A minibinder against Ala-tRNA(Pro) deacylase

We start with a helical minibinder of 63 residues that lays its first and third helices against Ala-tRNA(Pro) deacylase, or possibly one domain of that enzyme. Every structure here is computed, and every shift in binding comes from a prediction, not an experiment.

The target sequence is MTSSLYDRLIADLDAAGAGYRLIDHAPEGRTELVSEMRGNEVSHAAKCLIVMVKIGKKEKRFVLAVVPGDAKLDLQAVKALYGGTYVAFADKERAEELAGSVSGTVLPFSYRPDLELVVDPALLAVPEIYFNAARLDRSMALCTKDYVLVAAPRTERIT

The starting binder is MKKKPLTQAEKREIARKFRRSLKKSGGGEEAFEEFIAYVQQNLSPEDLAFFLKIIEIVKKLFQ

In silico complex, binder last:
Amino acid sequence: MTSSLYDRLIADLDAAGAGYRLIDHAPEGRTELVSEMRGNEVSHAAKCLIVMVKIGKKEKRFVLAVVPGDAKLDLQAVKALYGGTYVAFADKERAEELAGSVSGTVLPFSYRPDLELVVDPALLAVPEIYFNAARLDRSMALCTKDYVLVAAPRTERIT
Amino acid sequence: MKKKPLTQAEKREIARKFRRSLKKSGGGEEAFEEFIAYVQQNLSPEDLAFFLKIIEIVKKLFQ
């Protein structure tokens, strides 16, 4: 049996000694609704979106864009970061394949070299970030300092 | 000549070592100063810029 993405996340955070809490709730993946269930400010939620950028005629790049839950992702900003010619959200099937989990449970971590993690620094100004932990019925509050030092994200203004 | 760019795995390893240093010192200024000197002396301009952003963010979170 292969380990689940959730098990991978927990193992990595435990190995790092990261400060986190687990929060059980009814299945929900929509950022505003699940923030209500968890009792967090929506701006403290990590909204994780997978974006495809075409560069030139044949190159595609996939980006795990992470922004505050109350912010709108600026797709044109993402396109500009890569000097791209076209940008769109990845279709659902491709996004779930790249994330390793279903819509609404995408982690703010990439375990793939073909998926670049880019985080808006506005999210990183809060002391803890909240997200669905690769499950619709369980979330995590993760210490932001530990998130930054474990994930080592590229930080860019993308909102 | 230009220093070799780091892979993402190498960046995470460097960040992990920094985290351990910060945890040991409780976020003491010496740990930040030591890491700043390391990245300035050892990394390519692109990787330096990457880590200076990380340092700035983490420093604010320790305040």
């Amino acid at each position: 049996m292969t380990s689940s993405l959730y098990d991978r996340l927990i193992a990595d955070l435990d190995a790092a000694g990261a400060g986190y809490r687990l929060i059980d709730h009814a299945p929900e993946g929509r950022t505003e609704l699940v923030s209500e269930m968890r009792g967090n400010e929506v701006s403290h939620a990590a909204k994780c979106l997978i974006v495809m950028v075409k560069i030139g005629k044949k190159e595609k790049r996939f980006v795990l864009a992470v922004v505050p839950g109350d912010a709108k992702l600026d797709l044109q900003a993402v396109k500009a970061l890569y000097g791209g010619t076209y940008v769109a959200f990845a279709d659902k099937e491709r996004a779930e394949e790249l994330a390793g989990s279903v819509s609404g449970t995408v982690l703010p971590f990439s375990y793939r070299p073909d998926l670049e993690l880019v985080v808006d620094p506005a999210l990183l100004a809060v002391p803890e970030i909240y997200f669905n932990a690769a499950r619709l019925d369980r979330s995590m509050a993760l210490c932001t300092k530990d998130y930054v030092l474990v994930a080592a994200p590229r930080t860019e203004r993308i909102t | 000549m230009k220093k070799k760019p780091l892979t993402q795995a190498e960046k995470r390893e460097i960040a992990r070592k920094f985290r351990r240093s910060l945890k040991k010192s409780g976020g003491g200024e010496e740990a930040f100063e030591e890491f700043i000197a390391y990245v300035q002396q050892n990394l390519s301009p692109e990787d330096l810029a990457f880590f200076l952003k990380i340092i700035e963010i983490v420093k604010k979170l320790f305040q």

On the binder's first helix, Ala15, Phe18 and Arg19 gather around the target's Leu149, while Gln8 hydrogen bonds to target backbone. The third helix runs from Phe50 and Lys53, beside the target's loop at residues 152 to 156, through Ile54, Ile57 and Val58, around the target's Val148, to Leu61 and Phe62, by its Lys145. Each design is compared with the parent, meaning the best design so far.

We begin with tryptophan in place of Arg19. The binder's arginine forms a salt bridge with the target's Asp146, hydrogen bonds to the backbone of Ala16 and Gly17, and rests on Leu149. By the model, this design is less likely to bind. The tryptophan spreads over target residues 16 to 18, Asp146, Leu149 and Val150, but that coverage apparently does not repay the lost polar bonds.

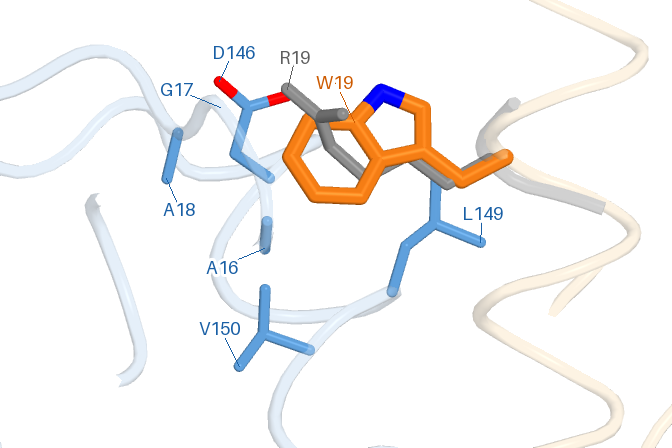
Tryptophan in place of Arg19 beside the target's Ala16, Asp146 and Leu149, with the old side chain gray, the new one orange and target residues blue. Dashes in these pictures mark polar contacts in a single prediction; the text goes by what most predictions agree on, which may be fewer bonds.

Next come three mutations on the third helix: tryptophan in place of Phe50, valine in place of Ile54 and leucine in place of Ile57. Phe50 lies on the target's Ala152, Pro153 and Arg154, Ile54 on Val148, and Ile57 on Leu124 and Thr155. The predicted chance of binding falls sharply, and the model cannot place the binder with confidence. All three stay hydrophobic, so shape may be the trouble, though we cannot single one out.

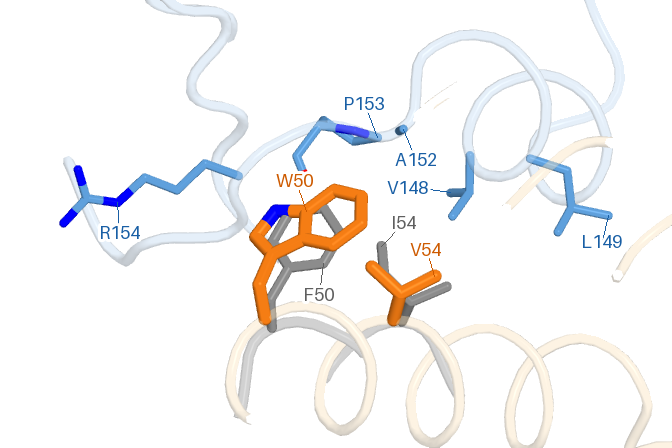
Tryptophan in place of Phe50 and valine in place of Ile54, near the target's Val148, Pro153 and Arg154.

Now take phenylalanine in place of Ile57, the residue against the target's Leu124 and Thr155. The model finds this design much less likely to bind. The ring keeps both partners and reaches Pro121 too, so lost contacts are not the explanation. Perhaps a flat, rigid ring fits here less well than a compact branched chain.

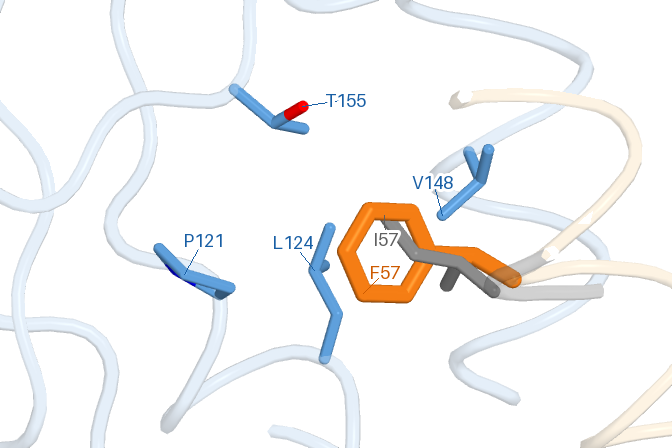
Phenylalanine in place of Ile57, with the target's Pro121, Leu124, Val148 and Thr155.

On the first helix, we have isoleucine in place of Arg12, which only brushes the target's Ser110 and residues 149 to 152. Binding becomes far less likely in the prediction. The isoleucine sits in an altered pose, grazing the target's Asp12. Those light contacts hardly explain such a drop, but the arginine's reach or positive charge may help orient the helix.

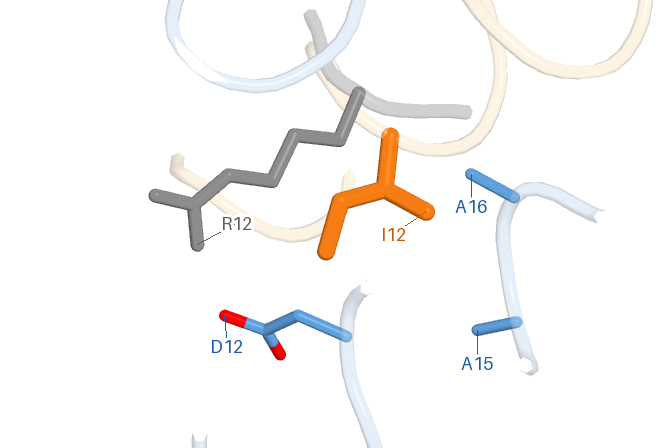
Isoleucine in place of Arg12 near the target's Asp12, Ala15 and Ala16, with the old binder laid onto the new pose.

Another design has glutamate in place of Arg12, arginine in place of Lys23 and tyrosine in place of Phe62. Arg12 skims the target around Ala151, Lys23 just meets its Gly17, and Phe62 leans on its Lys145. This one is much less likely to bind, by the model, and no reliable pose emerges. Reversing the charge at position 12 is a plausible cause, but the mutations arrive together.

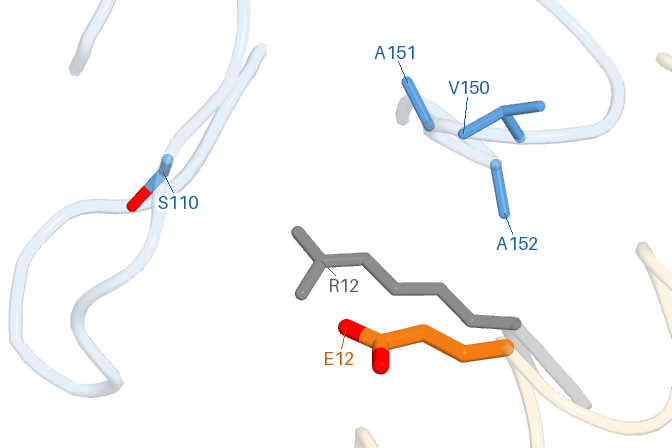
Glutamate in place of Arg12, laid onto the parent's pose beside the target's Ser110, Val150, Ala151 and Ala152.

Consider tyrosine in place of the binder's Ala15, whose methyl group sits on the target's Leu149. The model rates binding as far less likely and settles on no trustworthy arrangement. The helix probably passes too close to the target here to admit so large a ring.

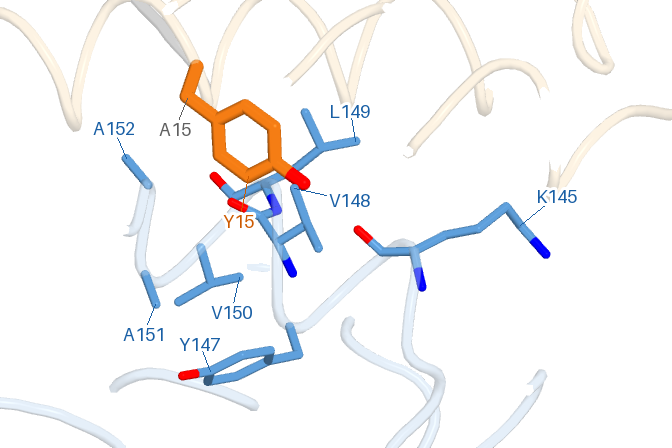
Tyrosine in place of Ala15, laid onto the parent's pose beside the target's Val148, Leu149 and Ala152.

We return to the third helix with tryptophan in place of Ile57, which touches the target's Leu124 and Thr155. The computed likelihood of binding drops steeply. The tryptophan meets Pro121 and Leu124 but leaves Thr155, and the binder's Lys53 loses its salt bridge to the target's Glu156. Despite new contacts elsewhere, the bulky ring seems to unsettle this helix.

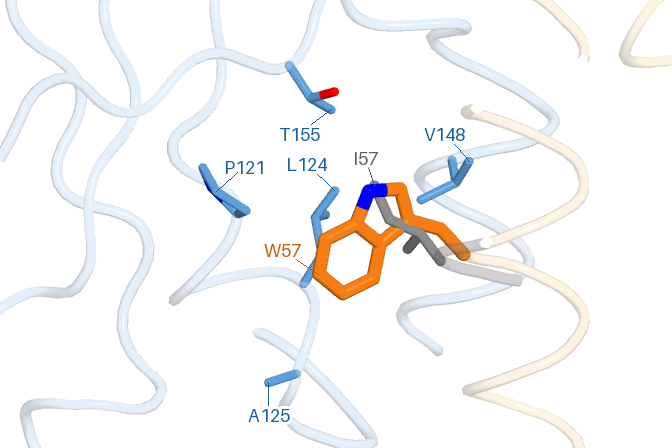
Tryptophan in place of Ile57, with the target's Pro121, Leu124 and Thr155.

Then comes tyrosine in place of Phe62 on its own, where the old ring lies against the target's Lys145. By the model, this design is more likely to bind, and it becomes the parent. The tyrosine rests on the same lysine, so the contacts do not explain the gain; a hydroxyl may simply suit a partly exposed position near a charge. The earlier triple mutation containing this tyrosine therefore probably suffered from its changes at 12 or 23.

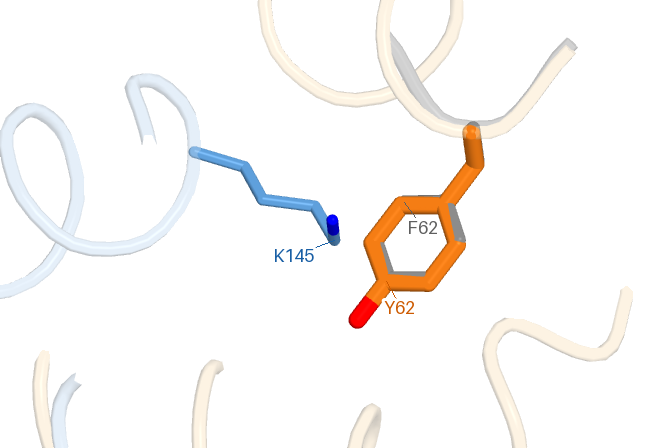
Tyrosine in place of Phe62, beside the target's Lys145.

With Tyr62 carried forward, we look at glutamine in place of Phe50, the ring covering the target's Ala152, Pro153 and Arg154. The prediction makes binding less likely. Glutamine stays against Arg154 and hydrogen bonds to Thr155 and Glu156, while the binder's Ile57 slips off Thr155. Hydrogen bonds at a surface must compete with water, and these may be a poor trade for nonpolar contact.

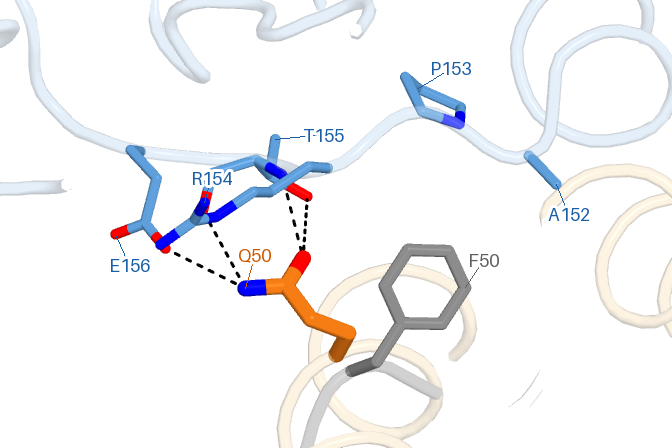
Glutamine in place of Phe50, along the target's loop from Ala152 to Glu156.

Now three mutations fall on the first helix: lysine in place of Arg12, alanine in place of Glu13 and methionine in place of Arg19. In this parent, Arg12 rests on the target's Ala151, Glu13 has no consistent partner, and Arg19 touches Leu149 and bonds to Asp146 and the backbone of Ala16 and Gly17. The result is more likely to bind, by the model, and all three pass into the new parent.

Lys12 hydrogen bonds to the backbone of the target's Ser110, and Ala13 still has no steady contact. Met19 settles among the target's Ala16, Ala18, Asp146, Leu149 and Val150. Meanwhile the binder's Lys23 takes over the salt bridge to Asp146 and the hydrogen bond to Gly17. Tryptophan covered much the same patch without that handover, which may be the difference, although no single mutation can claim the gain.

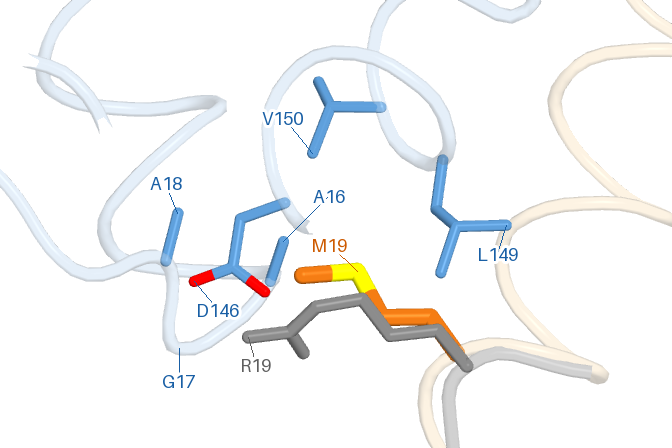
Methionine in place of Arg19, among the target's Ala16, Ala18, Asp146, Leu149 and Val150.

From there we try alanine in place of Met19, valine in place of Ile57 and phenylalanine in place of Leu61. Met19 covers the patch we just saw, Ile57 spans the target's Leu124 and Thr155, and Leu61 touches Thr144 and Lys145. The model judges this design less likely to bind. Phe61 reaches further, adding Val126 and Pro127, but Ala19 keeps only Leu149, Val57 keeps only Leu124, and the binder's Lys23 loses its salt bridge. The shortened side chains may give up more than the ring adds.

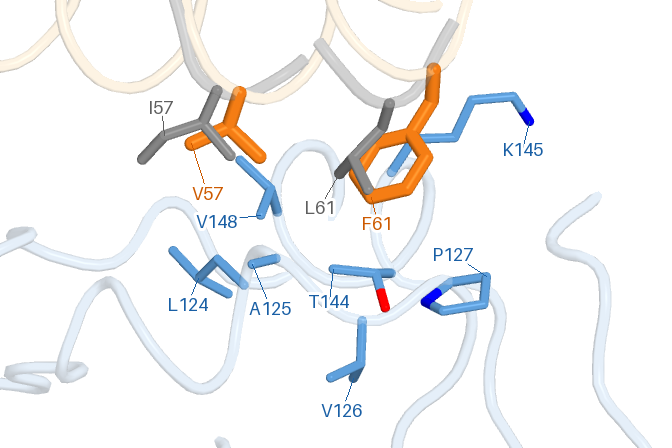
Phenylalanine in place of Leu61 and valine in place of Ile57, near the target's Leu124, Val126, Pro127 and Lys145.

The next design has leucine in place of Ala15, methionine in place of Ile57 and methionine in place of Leu61. The old residues touch the target at Leu149, at Leu124 and Thr155, and at Thr144 and Lys145, respectively. Predicted binding is less likely than for the parent. Each replacement keeps those partners, with Leu15 adding Ala152 and Met61 adding Leu124. Yet the binder's Phe50 leaves Pro153 and Arg154, and its Lys53 parts from Glu156. Extra bulk at 15 might be nudging the binder off that loop.

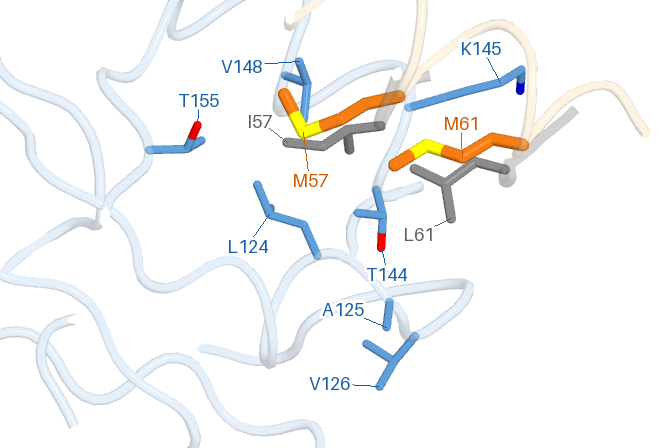
Methionine in place of both Leu61 and Ile57, near the target's Leu124, Thr144, Lys145 and Thr155.

Take now methionine in place of Phe18, tyrosine in place of Ile57 and valine in place of Leu61. Phe18 lies on the target's Leu149, Ile57 on Leu124 and Thr155, and Leu61 on Thr144 and Lys145. Here the modelled chance of binding goes down. Met18 holds Leu149, and Tyr57 touches Leu124 and Val148 while hydrogen bonding to the Leu124 backbone. But Val61 retains only Lys145, the binder's Val58 comes off Val148, and Lys23 loses its salt bridge. A ring at 57 may again disturb its neighbours, though it is not isolated here.

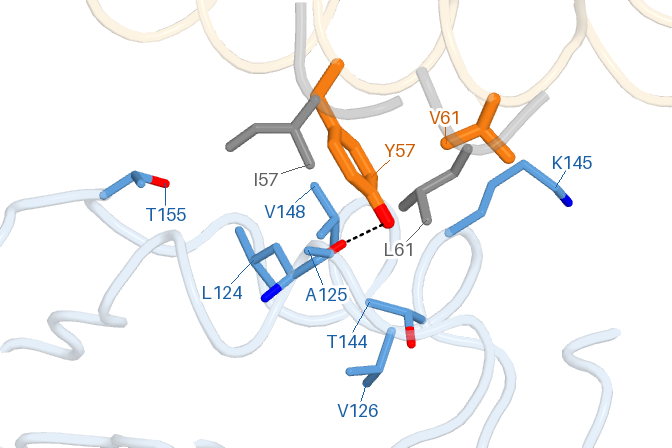
Tyrosine in place of Ile57 and valine in place of Leu61, near the target's Leu124, Lys145 and Val148.

We move to asparagine in place of Met19, aspartate in place of Phe50 and phenylalanine in place of Tyr62. The outgoing residues cover the target's patch between Ala16 and Val150, its loop around Pro153, and its Lys145. This combination is far less likely to bind, by the model. Asn19 touches Leu149 and hydrogen bonds to the Ala16 backbone, but the Lys23 salt bridge disappears. Asp50 brings a negative charge close to the target's Glu156, while Phe62 stays on Lys145. Repulsion, lost nonpolar contact and the undoing of an earlier gain could all contribute.

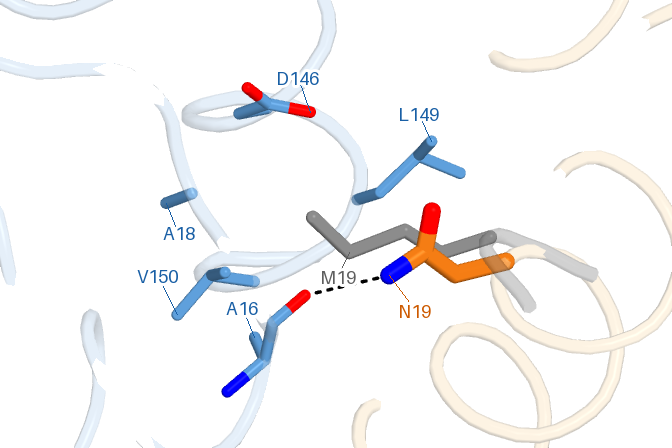
Asparagine in place of Met19, near the target's Ala16, Asp146 and Leu149.

Another combination brings serine in place of Lys12, tryptophan in place of Leu22 and leucine in place of Lys53. Lys12 bonds to the backbone of the target's Ser110, Leu22 grazes Leu149, and Lys53 bonds to Glu156 and the Thr155 backbone. The model sees a much lower chance of binding. Ser12 finds the Val150 backbone and Trp22 lies on Lys145 and Leu149, but Leu53 scarcely reaches Thr155. Losing both lysines' polar links probably matters, though the tryptophan may share the blame.

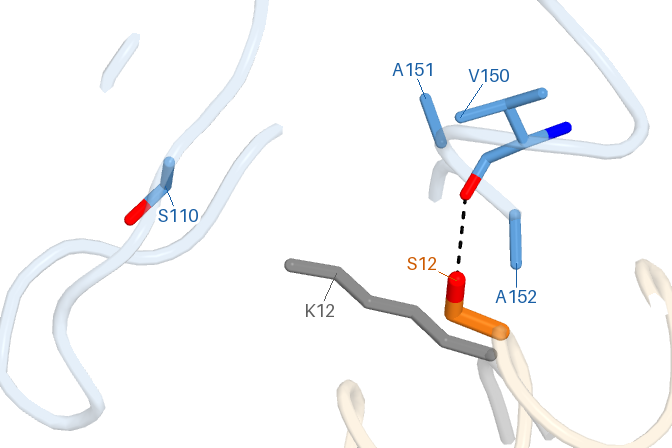
Serine in place of Lys12, with the target's Ser110, Val150, Ala151 and Ala152.

Now consider valine in place of Phe50, which lies across the target's Ala152, Pro153 and Arg154. By the model, this design is about as likely to bind as the parent, which we keep. Valine touches only Arg154, and the binder's Lys23 loses its bridge to Asp146. So neither the full ring nor that bridge appears essential. Set beside glutamine, this suggests that nonpolar character counts for more than size at position 50.

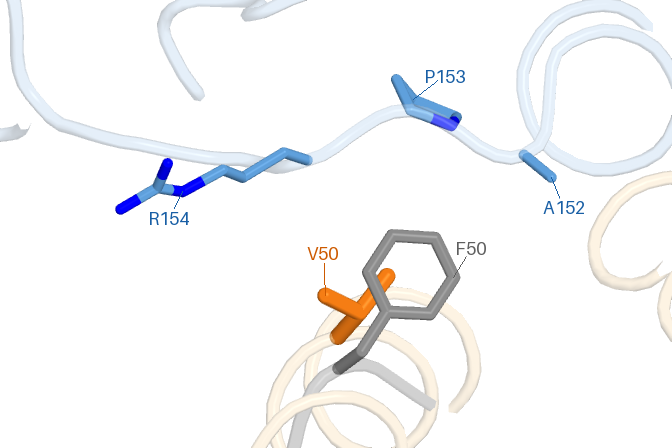
Valine in place of Phe50, beside the target's Ala152, Pro153 and Arg154.

The best design overall carries Lys12, Ala13, Met19 and Tyr62. The model is confident of its interface and finds it more likely to bind than the starting design.

Its sequence is MKKKPLTQAEKKAIARKFMRSLKKSGGGEEAFEEFIAYVQQNLSPEDLAFFLKIIEIVKKLYQ

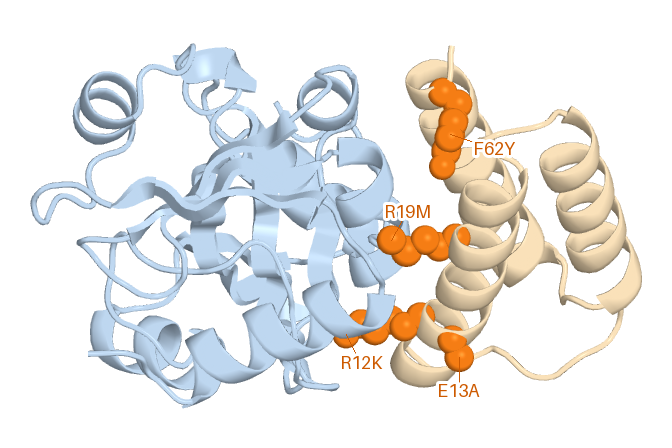
The whole final complex, with the target pale blue, the binder pale orange and the side chains that differ from the start as orange spheres.

So what does this target want? The predictions favor a close nonpolar fit around its Val148 and Leu149, provided by the binder's Ala15, Phe18, Met19, Ile54 and Val58. They favor a small residue at 15, isoleucine at 57 against the target's Leu124 and Thr155, a nonpolar side chain at 50, and tyrosine at 62 against the target's Lys145, with Leu61 retained alongside.

Around that core, the favored design has long, positive side chains: Lys12 to the target's Ser110 backbone, Lys53 to its Glu156, and Lys23 to its Asp146. Support for these lysines and for Met19 comes from combined mutations, so it is less certain. The predictions argue against large rings at 15 and 57, tryptophan at 19, isoleucine at 12 and glutamine at 50, and more tentatively against acids at 12 or 50. Touching more of the target does not by itself improve predicted binding.